# A nanobody against a Bacteroidota RNA-binding protein

The surface that this nanobody covers on its target, an RNA-binding protein from Bacteroidota, is built mostly of β-strands and loops, with a small contribution from a helix. Aliphatic side chains lie among polar and charged ones, so a binder meets a chemically mixed patch.

Target sequence: MEFSLQGKPHIELNKLLKLLSIAESGGAANQMISDGHILRNSKIETRKRCKLIIGDVIAIQDQDVTILITT

Starting nanobody: EVQLLESGGGEVQPGGSLRLSCAASGFTISDNLMSWYRQAPGKQREWVSTIDSDGKAAYAESVKGRFTISRDNAKNTLYLQMSSLRAEDTAVYYCATIMLVISGGIPIGGERYWGQGTLVTVKP

Predicted starting complex, target first:
């Protein structure tokens, strides 16, 4: 799937997960990230407020979801 | 040429242990994300565990605390140590890697490479 930044410079990882309803709450998003279930560009990403920019590839391993960050 | 060859599958009793191996060639496993997946008969392939190039590991909830992913960089080999095995762990286990597809210096997606699989049967 794709997520458009719509002209903004970035979105924070935990906010993206909540916005797309992948996590039910900010707390749940933070837990998923800290547990290592999120990949950014083929690396485990544990920074809850990681700034995502155009071209970032996000994967949620246990849900088989991939997100490309776009313009 | 990327090749992944799994081994170590077999029959085991409930509560038993087994170690799977995945010999990799055509790339260096320490520079890449490496994963285990499994597929039970009649079910979709599911993610089991991942170790990234920094050595961080993550596990599916169903195997956490029972399985350990590791690698031996000198042998270019990925491992899955399985313990406290249950009937629901019966599946073909696959080694996989994901390589980013880059165009103009920008990731545009990823390609997955799979091994042929090794069968693990946990007796009832």
């Amino acid at each position: 799937m794709e997520f458009s930044l719509q002209g903004k410079p970035h979105i924070e990882l935990n906010k993206l997960l909540k916005l797309l309803s992948i996590a039910e709450s900010g707390g749940a998003a933070n837990q998923m990230i800290s547990d290592g279930h999120i990949l950014r560009n083929s690396k485990i990403e544990t920074r809850k407020r990681c700034k995502l920019i155009i071209g970032d590839v996000i994967a949620i391993q246990d849900q088989d979801v991939t997100i490309l960050i776009t313009t | 040429e990327v090749q992944l060859l799994e081994s170590g599958g077999g029959e085991v009793q409930p509560g038993g242990s087994l170690r799977l191996s995945c010999a990799a060639s055509g790339f260096t496993i320490s520079d890449n994300l490496m994963s285990w997946y499994r597929q039970a008969p009649g079910k979709q392939r599911e993610w089991v565990s991942t170790i990234d190039s920094d050595g961080k590991a993550a596990y599916a909830e169903s195997v956490k605390g029972r399985f350990t992913i590791s690698r031996d960089n000198a042998k270019n080999t990925l491992y899955l140590q399985m313990s406290s095995l249950r009937a629901e762990d019966t599946a073909v286990y696959y080694c996989a890697t994901i390589m980013l597809v880059i165009s103009g210096g920008i990731p545009i997606g990823g390609e997955r490479y799979w091994g042929q699989g090794t069968l693990v049967t946990v007796k009832p």

All structures and changes in binding described here are computed, and none is measured. Each mutant is compared with the parent sequence, meaning the best design up to that point. Mutations are always in the binder, whose three recognition loops are called CDR1, CDR2 and CDR3.

## Aspartate 52 to serine and lysine 56 to leucine

In CDR2, Asp52 rests against the target's Lys43 and Ile44 and hydrogen-bonds to the Ile44 backbone. The binder's Lys56 lies along the same isoleucine and hydrogen-bonds to the target's Thr46. With serine and leucine in their places, predicted binding is sharply down.

The mutant cannot be placed reliably on the target. Loss of the polar contacts is a plausible cause, but the two mutations cannot be judged separately.

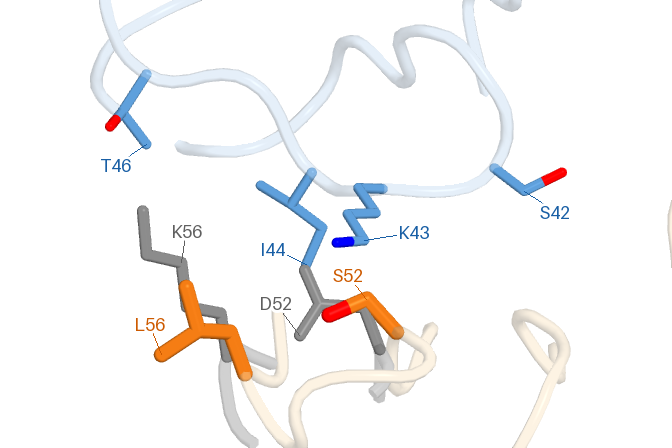
Aspartate 52 to serine and lysine 56 to leucine, with old side chains in gray, new ones in orange and the target's Ser42, Lys43, Ile44 and Thr46 in blue. Dashes in these pictures mark polar contacts in a single prediction; only those that persist from model to model count as bonds in the text.

## Aspartate 52 to glutamate

This mutation keeps the charge of the binder's Asp52, beside the target's Lys43 and Ile44, and adds one methylene group. With glutamate, the nanobody is expected to bind far less avidly.

No dependable binding arrangement emerges. Charge alone appears insufficient, perhaps because the longer side chain carries its carboxylate past the backbone hydrogen bond.

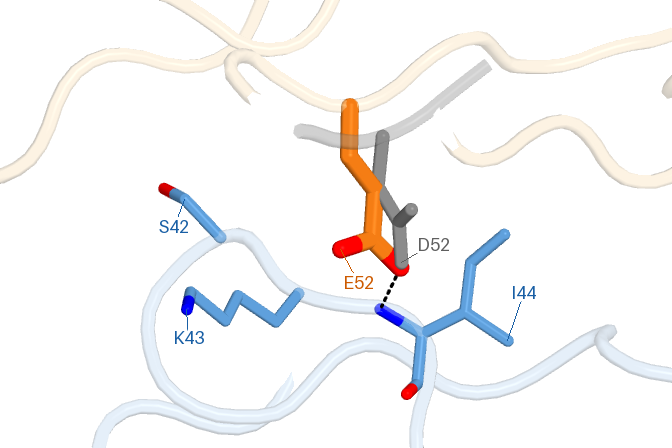
Aspartate 52 to glutamate, beside the target's Ser42, Lys43 and Ile44.

## Threonine 50 to leucine and aspartate 52 to glutamine

Thr50 of CDR2 touches and hydrogen-bonds to the target's Gln61, while Asp52 holds the backbone of the target's Ile44. Once leucine and glutamine replace them, modelled affinity is much lower.

The geometry of the complex becomes uncertain. Leucine has no hydroxyl, and glutamine is longer than aspartate and uncharged, so either could be responsible.

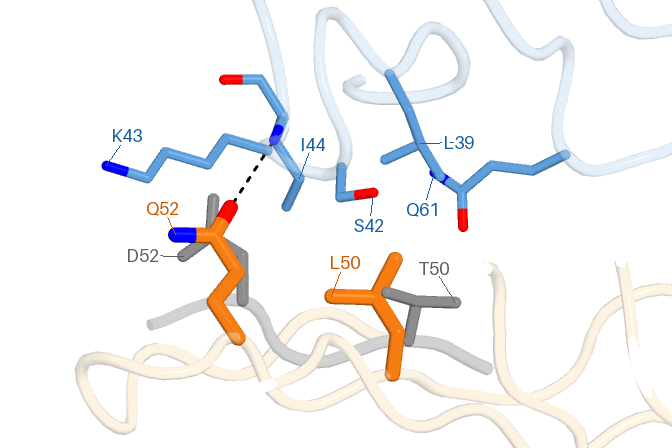
Threonine 50 to leucine and aspartate 52 to glutamine, with the target's Leu39, Ser42, Lys43, Ile44 and Gln61.

## Threonine 50 to asparagine

Here only the binder's Thr50, the partner of the target's Gln61, changes. If asparagine were put there, the prediction is that binding would be severely compromised.

The nanobody finds no convincing position. Asparagine can also form hydrogen bonds, which suggests that the site depends on threonine's branched shape or the exact reach of its hydroxyl.

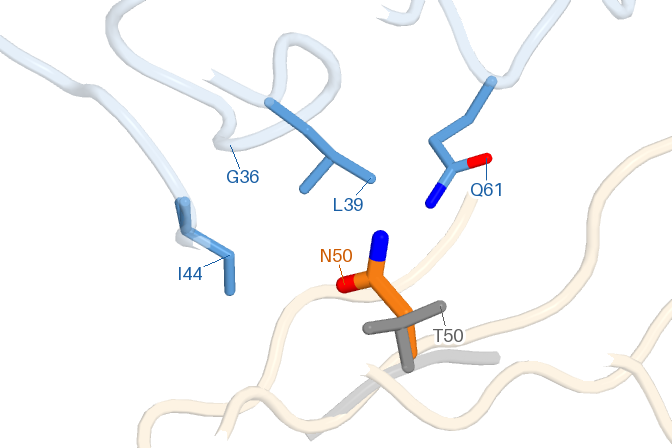
Threonine 50 to asparagine, among the target's Gly36, Leu39, Ile44 and Gln61.

## Glycine 110 to alanine

Gly110 of CDR3 makes no lasting contact with the target. When alanine is introduced there, predicted binding improves, and the mutation is carried forward.

Ala110 grazes the target's Val57 and Thr66, and the binder's Arg112 now lies against its salt-bridge partner, the target's Asp64. The methyl group may add a little nonpolar contact, restrain a flexible loop, or both.

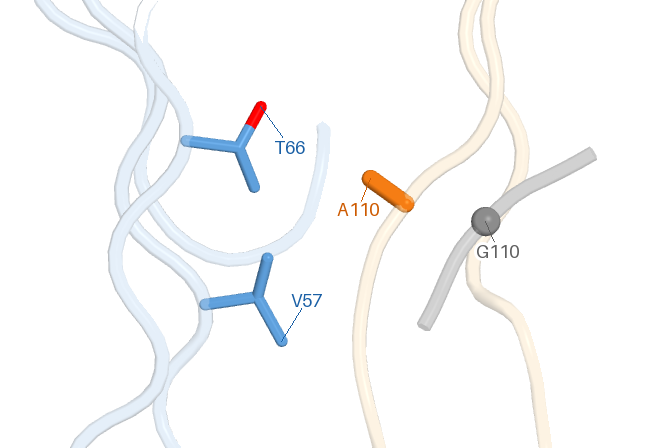
Glycine 110 to alanine, near the target's Val57 and Thr66.

## Serine 53 to arginine

Ser53 of CDR2 has only a glancing contact with the target's Lys43. According to the prediction, the arginine mutant binds far worse than the parent sequence.

Its placement is too uncertain to show new contacts. A bulky cation here may repel Lys43 or disturb that lysine's salt bridge with the binder's Asp54.

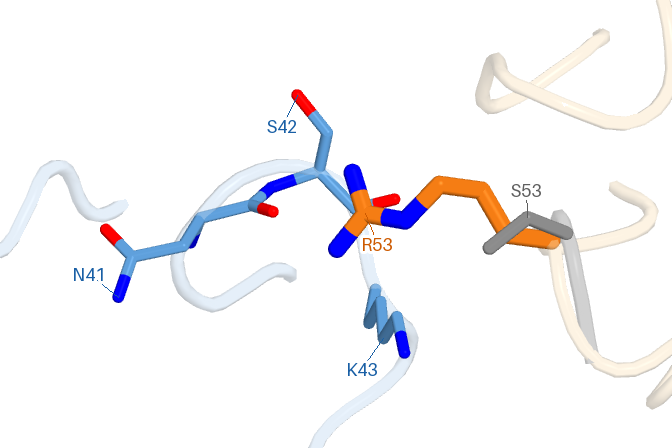
Serine 53 to arginine, laid onto the pose of the parent sequence, with the target's Asn41, Ser42 and Lys43.

## Alanine 57 to isoleucine

Ala57 of CDR2 just reaches the target's Ile44. For isoleucine at this position, the computed verdict is that binding is up, and the mutant becomes the parent sequence.

Ile57 touches the same residue just as lightly, so the contacts do not explain the gain. A β-branched side chain might steady the local backbone.

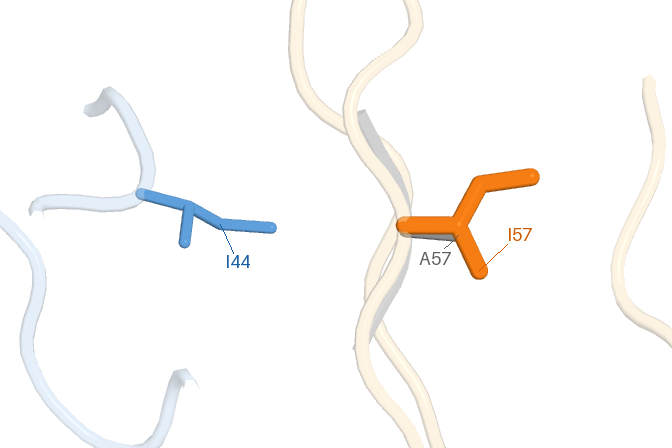
Alanine 57 to isoleucine, next to the target's Ile44.

## Isoleucine 98 to leucine

Ile98 of CDR3 brushes the target's Leu39, Ser42 and Ala59. With leucine, the model suggests, the nanobody may well bind more avidly. The mutation is kept.

Leu98 makes the same faint contacts, leaving the cause unclear. Moving the branch point outward may let an equal hydrophobic volume fit more comfortably.

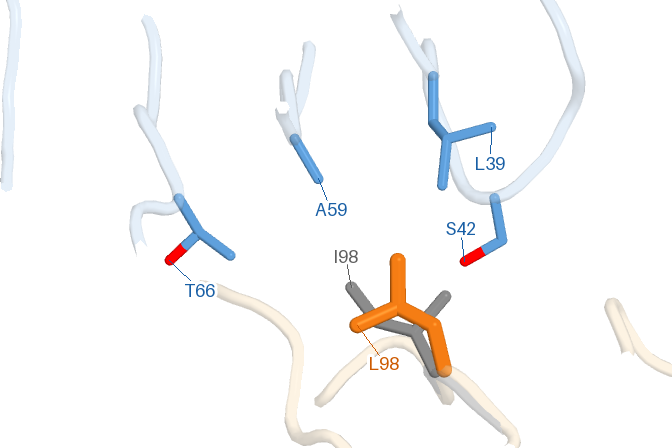
Isoleucine 98 to leucine, with the target's Leu39, Ser42, Ala59 and Thr66.

## Isoleucine 106 to arginine

Ile106 of CDR3 has no consistent partner on the target. Once arginine is in its place, predicted affinity is essentially unchanged, and the parent sequence keeps isoleucine.

Arg106 finds no partner either, which probably explains why so different a side chain is tolerated.

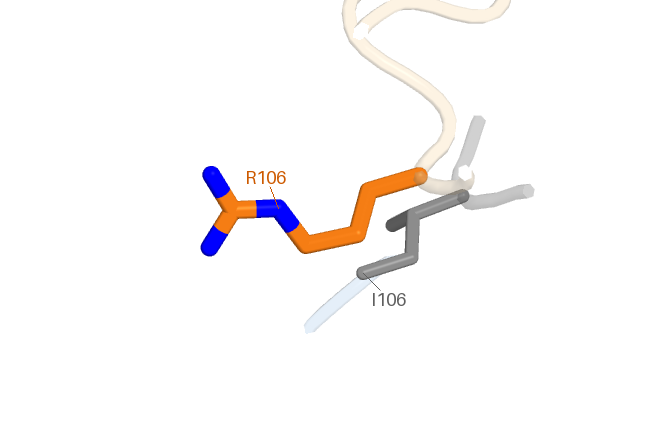
Isoleucine 106 to arginine, with no target residue close enough to be drawn.

## Alanine 58 to valine

Ala58 of CDR2 sits against the target's Gly36. If it were changed to valine, binding would be expected to stay about the same, so alanine remains.

Val58 keeps that contact and also meets the target's Ile44. There seems to be room for a larger residue, but an added contact need not bring a net benefit.

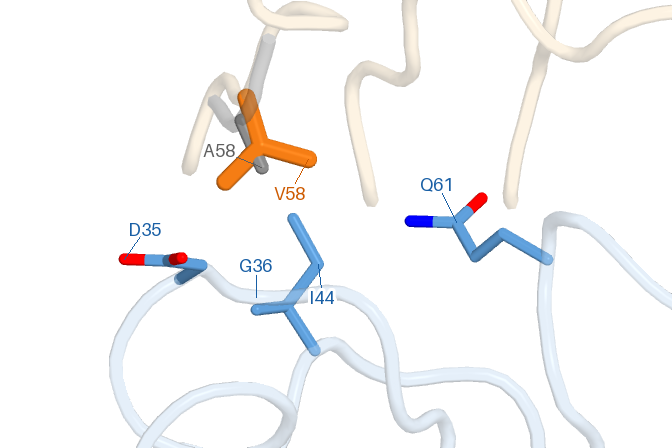
Alanine 58 to valine, with the target's Asp35, Gly36, Ile44 and Gln61.

## Lysine 56 to glutamine and alanine 110 to proline

The binder's Lys56 contacts the target's Ile44 and Thr46, and its Ala110 skims the target's Val57 and Thr66. When glutamine and proline are introduced together, computed binding declines steeply.

Gln56 stays against Ile44 and bonds to its backbone, giving up Thr46, while Pro110 presses more closely on Val57 and Thr66. Elsewhere, the binder's Tyr37 loses its hydrogen bond to the backbone of the target's Gln61, and the binder's Leu100 loses its packing against the target's Ser42. The local gains may come at the cost of the wider fit, though neither mutation can be singled out.

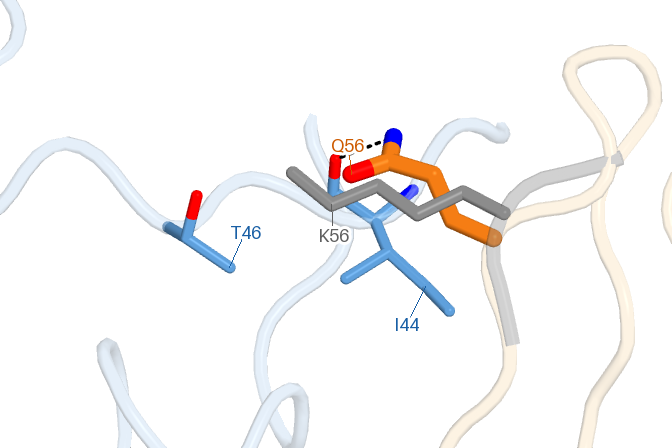
Lysine 56 to glutamine, beside the target's Ile44 and Thr46.

## Aspartate 52 to phenylalanine

An aromatic ring replaces the binder's carboxylate next to the target's Lys43 and Ile44. This mutant is predicted to bind much more weakly than the parent sequence.

No trustworthy complex results. Phenylalanine is bulky and its side chain cannot make aspartate's hydrogen bond. Like the other replacements here, it points to a need for a short, acidic residue.

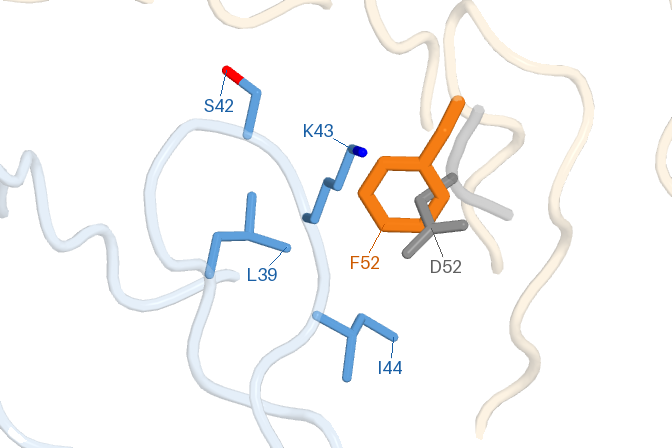
Aspartate 52 to phenylalanine, with the target's Leu39, Ser42, Lys43 and Ile44.

## Alanine 58 to glycine

This mutation removes the methyl group from the binder's Ala58, which rests on the target's Gly36. The forecast for glycine is that binding is down, and alanine stays.

Gly58 only skirts the target's Asp35, Gly36 and Ile44. Since alanine and valine fare alike, a methyl group seems enough for packing here, while glycine loses it and may also loosen the backbone.

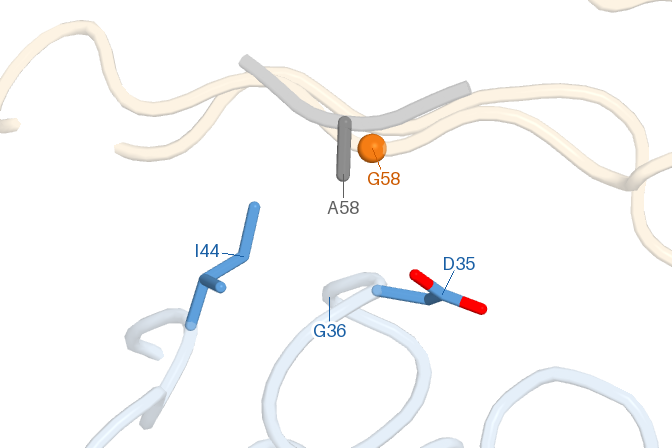
Alanine 58 to glycine, near the target's Asp35, Gly36 and Ile44.

## Isoleucine 106 to arginine and glutamate 111 to lysine

Neither Ile106 nor Glu111, both in CDR3, is in regular contact with the target. With arginine and lysine at these positions, the nanobody is predicted to bind more avidly, and both join the parent sequence.

Arg106 now lightly touches the target's Ile54, Lys111 has no steady partner, and the binder's Trp47 loses its hydrogen bond to the target's Gln61. These contacts hardly account for the gain. Arginine alone is neutral in the same parent sequence, so the lysine appears to make the difference, by itself or together with arginine. Long-range attraction to acidic target residues such as Asp62 and Asp64 is one possibility.

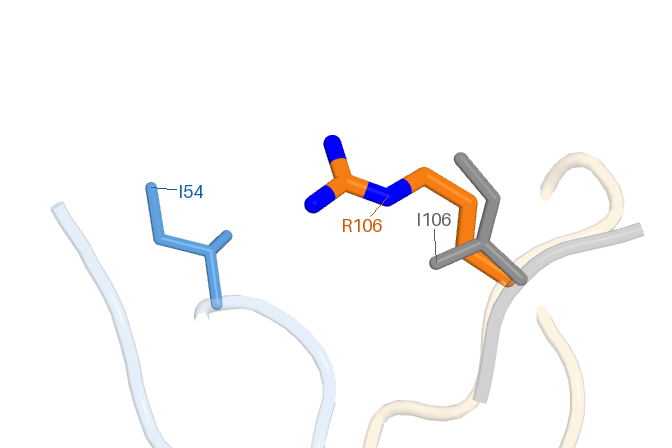
Isoleucine 106 to arginine, near the target's Ile54.

## Arginine 112 to glycine

In the current parent sequence, Arg112 of CDR3 hydrogen-bonds to the backbone of the target's Ile60. If glycine took its place, modelled binding would be compromised, so arginine is retained.

Gly112 has no lasting hold on the target, and the binder's Tyr37 no longer packs against the target's Gln61. New contacts do appear: the binder's Arg45 forms a salt bridge with the target's Asp64, while its Trp47 and the backbone of its Leu98 hydrogen-bond to the target's Gln61 and Ser42, respectively. Apparently these do not repay what is lost.

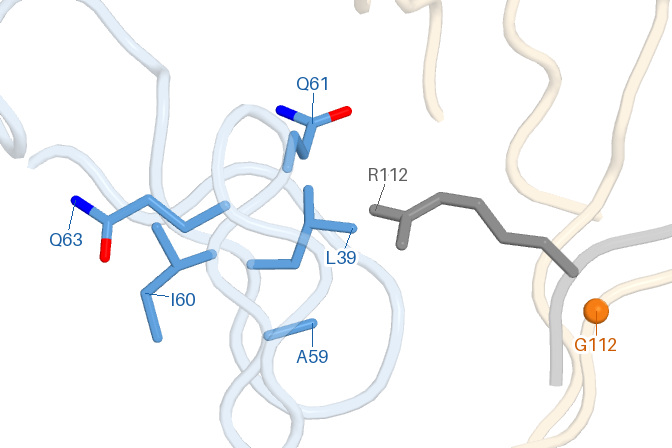
Arginine 112 to glycine, with the target's Leu39, Ala59, Ile60, Gln61 and Gln63.

## Glycine 109 to arginine

Gly109 of CDR3 lies just within reach of the target's Val57 and Thr66. According to the prediction, the arginine mutant binds about as well as the parent sequence, and it is not adopted.

Arg109 has the same marginal contacts, so its side chain may point largely into solvent.

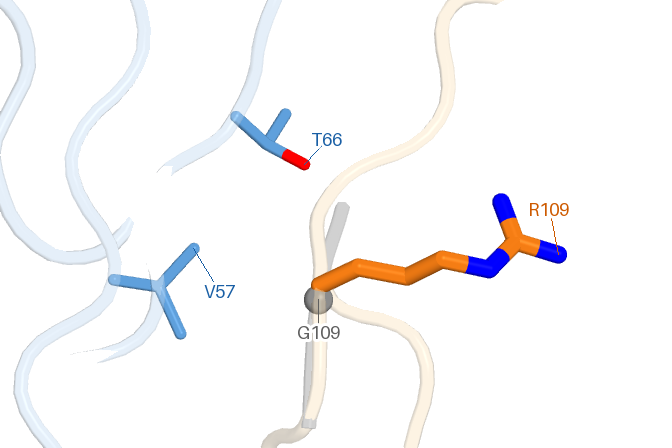
Glycine 109 to arginine, beside the target's Val57 and Thr66.

## The resulting design and what the target wants

The best design combines alanine 57 to isoleucine, isoleucine 98 to leucine, isoleucine 106 to arginine, glycine 110 to alanine and glutamate 111 to lysine. It is predicted to bind far better than the starting nanobody, and its interface is modelled with confidence.

Final sequence: EVQLLESGGGEVQPGGSLRLSCAASGFTISDNLMSWYRQAPGKQREWVSTIDSDGKIAYAESVKGRFTISRDNAKNTLYLQMSSLRAEDTAVYYCATLMLVISGGRPIGAKRYWGQGTLVTVKP

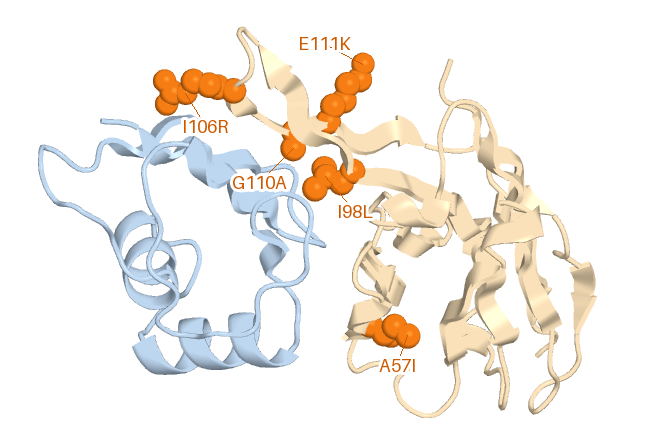
The whole final complex, with the target in pale blue, the binder in pale orange and the side chains that differ from the start as orange spheres.

The predictions favor a precisely fitted, polar CDR2. Its Thr50 bonds to the target's Gln61 and its Asp52 to the backbone of the target's Ile44, and even chemically similar replacements are costly. Its Asp54 and Lys56 engage the target's Lys43 and Thr46, although neither is tested alone. Binder position 58 suits a small aliphatic residue, alanine or valine, over the target's Gly36.

Around this core, the binder's Leu33 covers the target's Leu39, Ser42 and Lys43, and its Leu100 covers the target's Asn41, Ser42 and Val57. The framework aromatics Tyr37 and Trp47 meet the target's Gln61, and the binder's Arg112 reaches the backbone of the target's Ile60. The predicted gains come from the binder's periphery: isoleucine at 57, leucine at 98, alanine at 110, and lysine at 111 in the company of arginine at 106.

The predictions argue against replacing the binder's Thr50 or Asp52, placing a large cation at 53, trimming 58 or 112 to glycine, or pairing glutamine at 56 with proline at 110. They favor preserving the polar core and refining the lightly touching positions around it.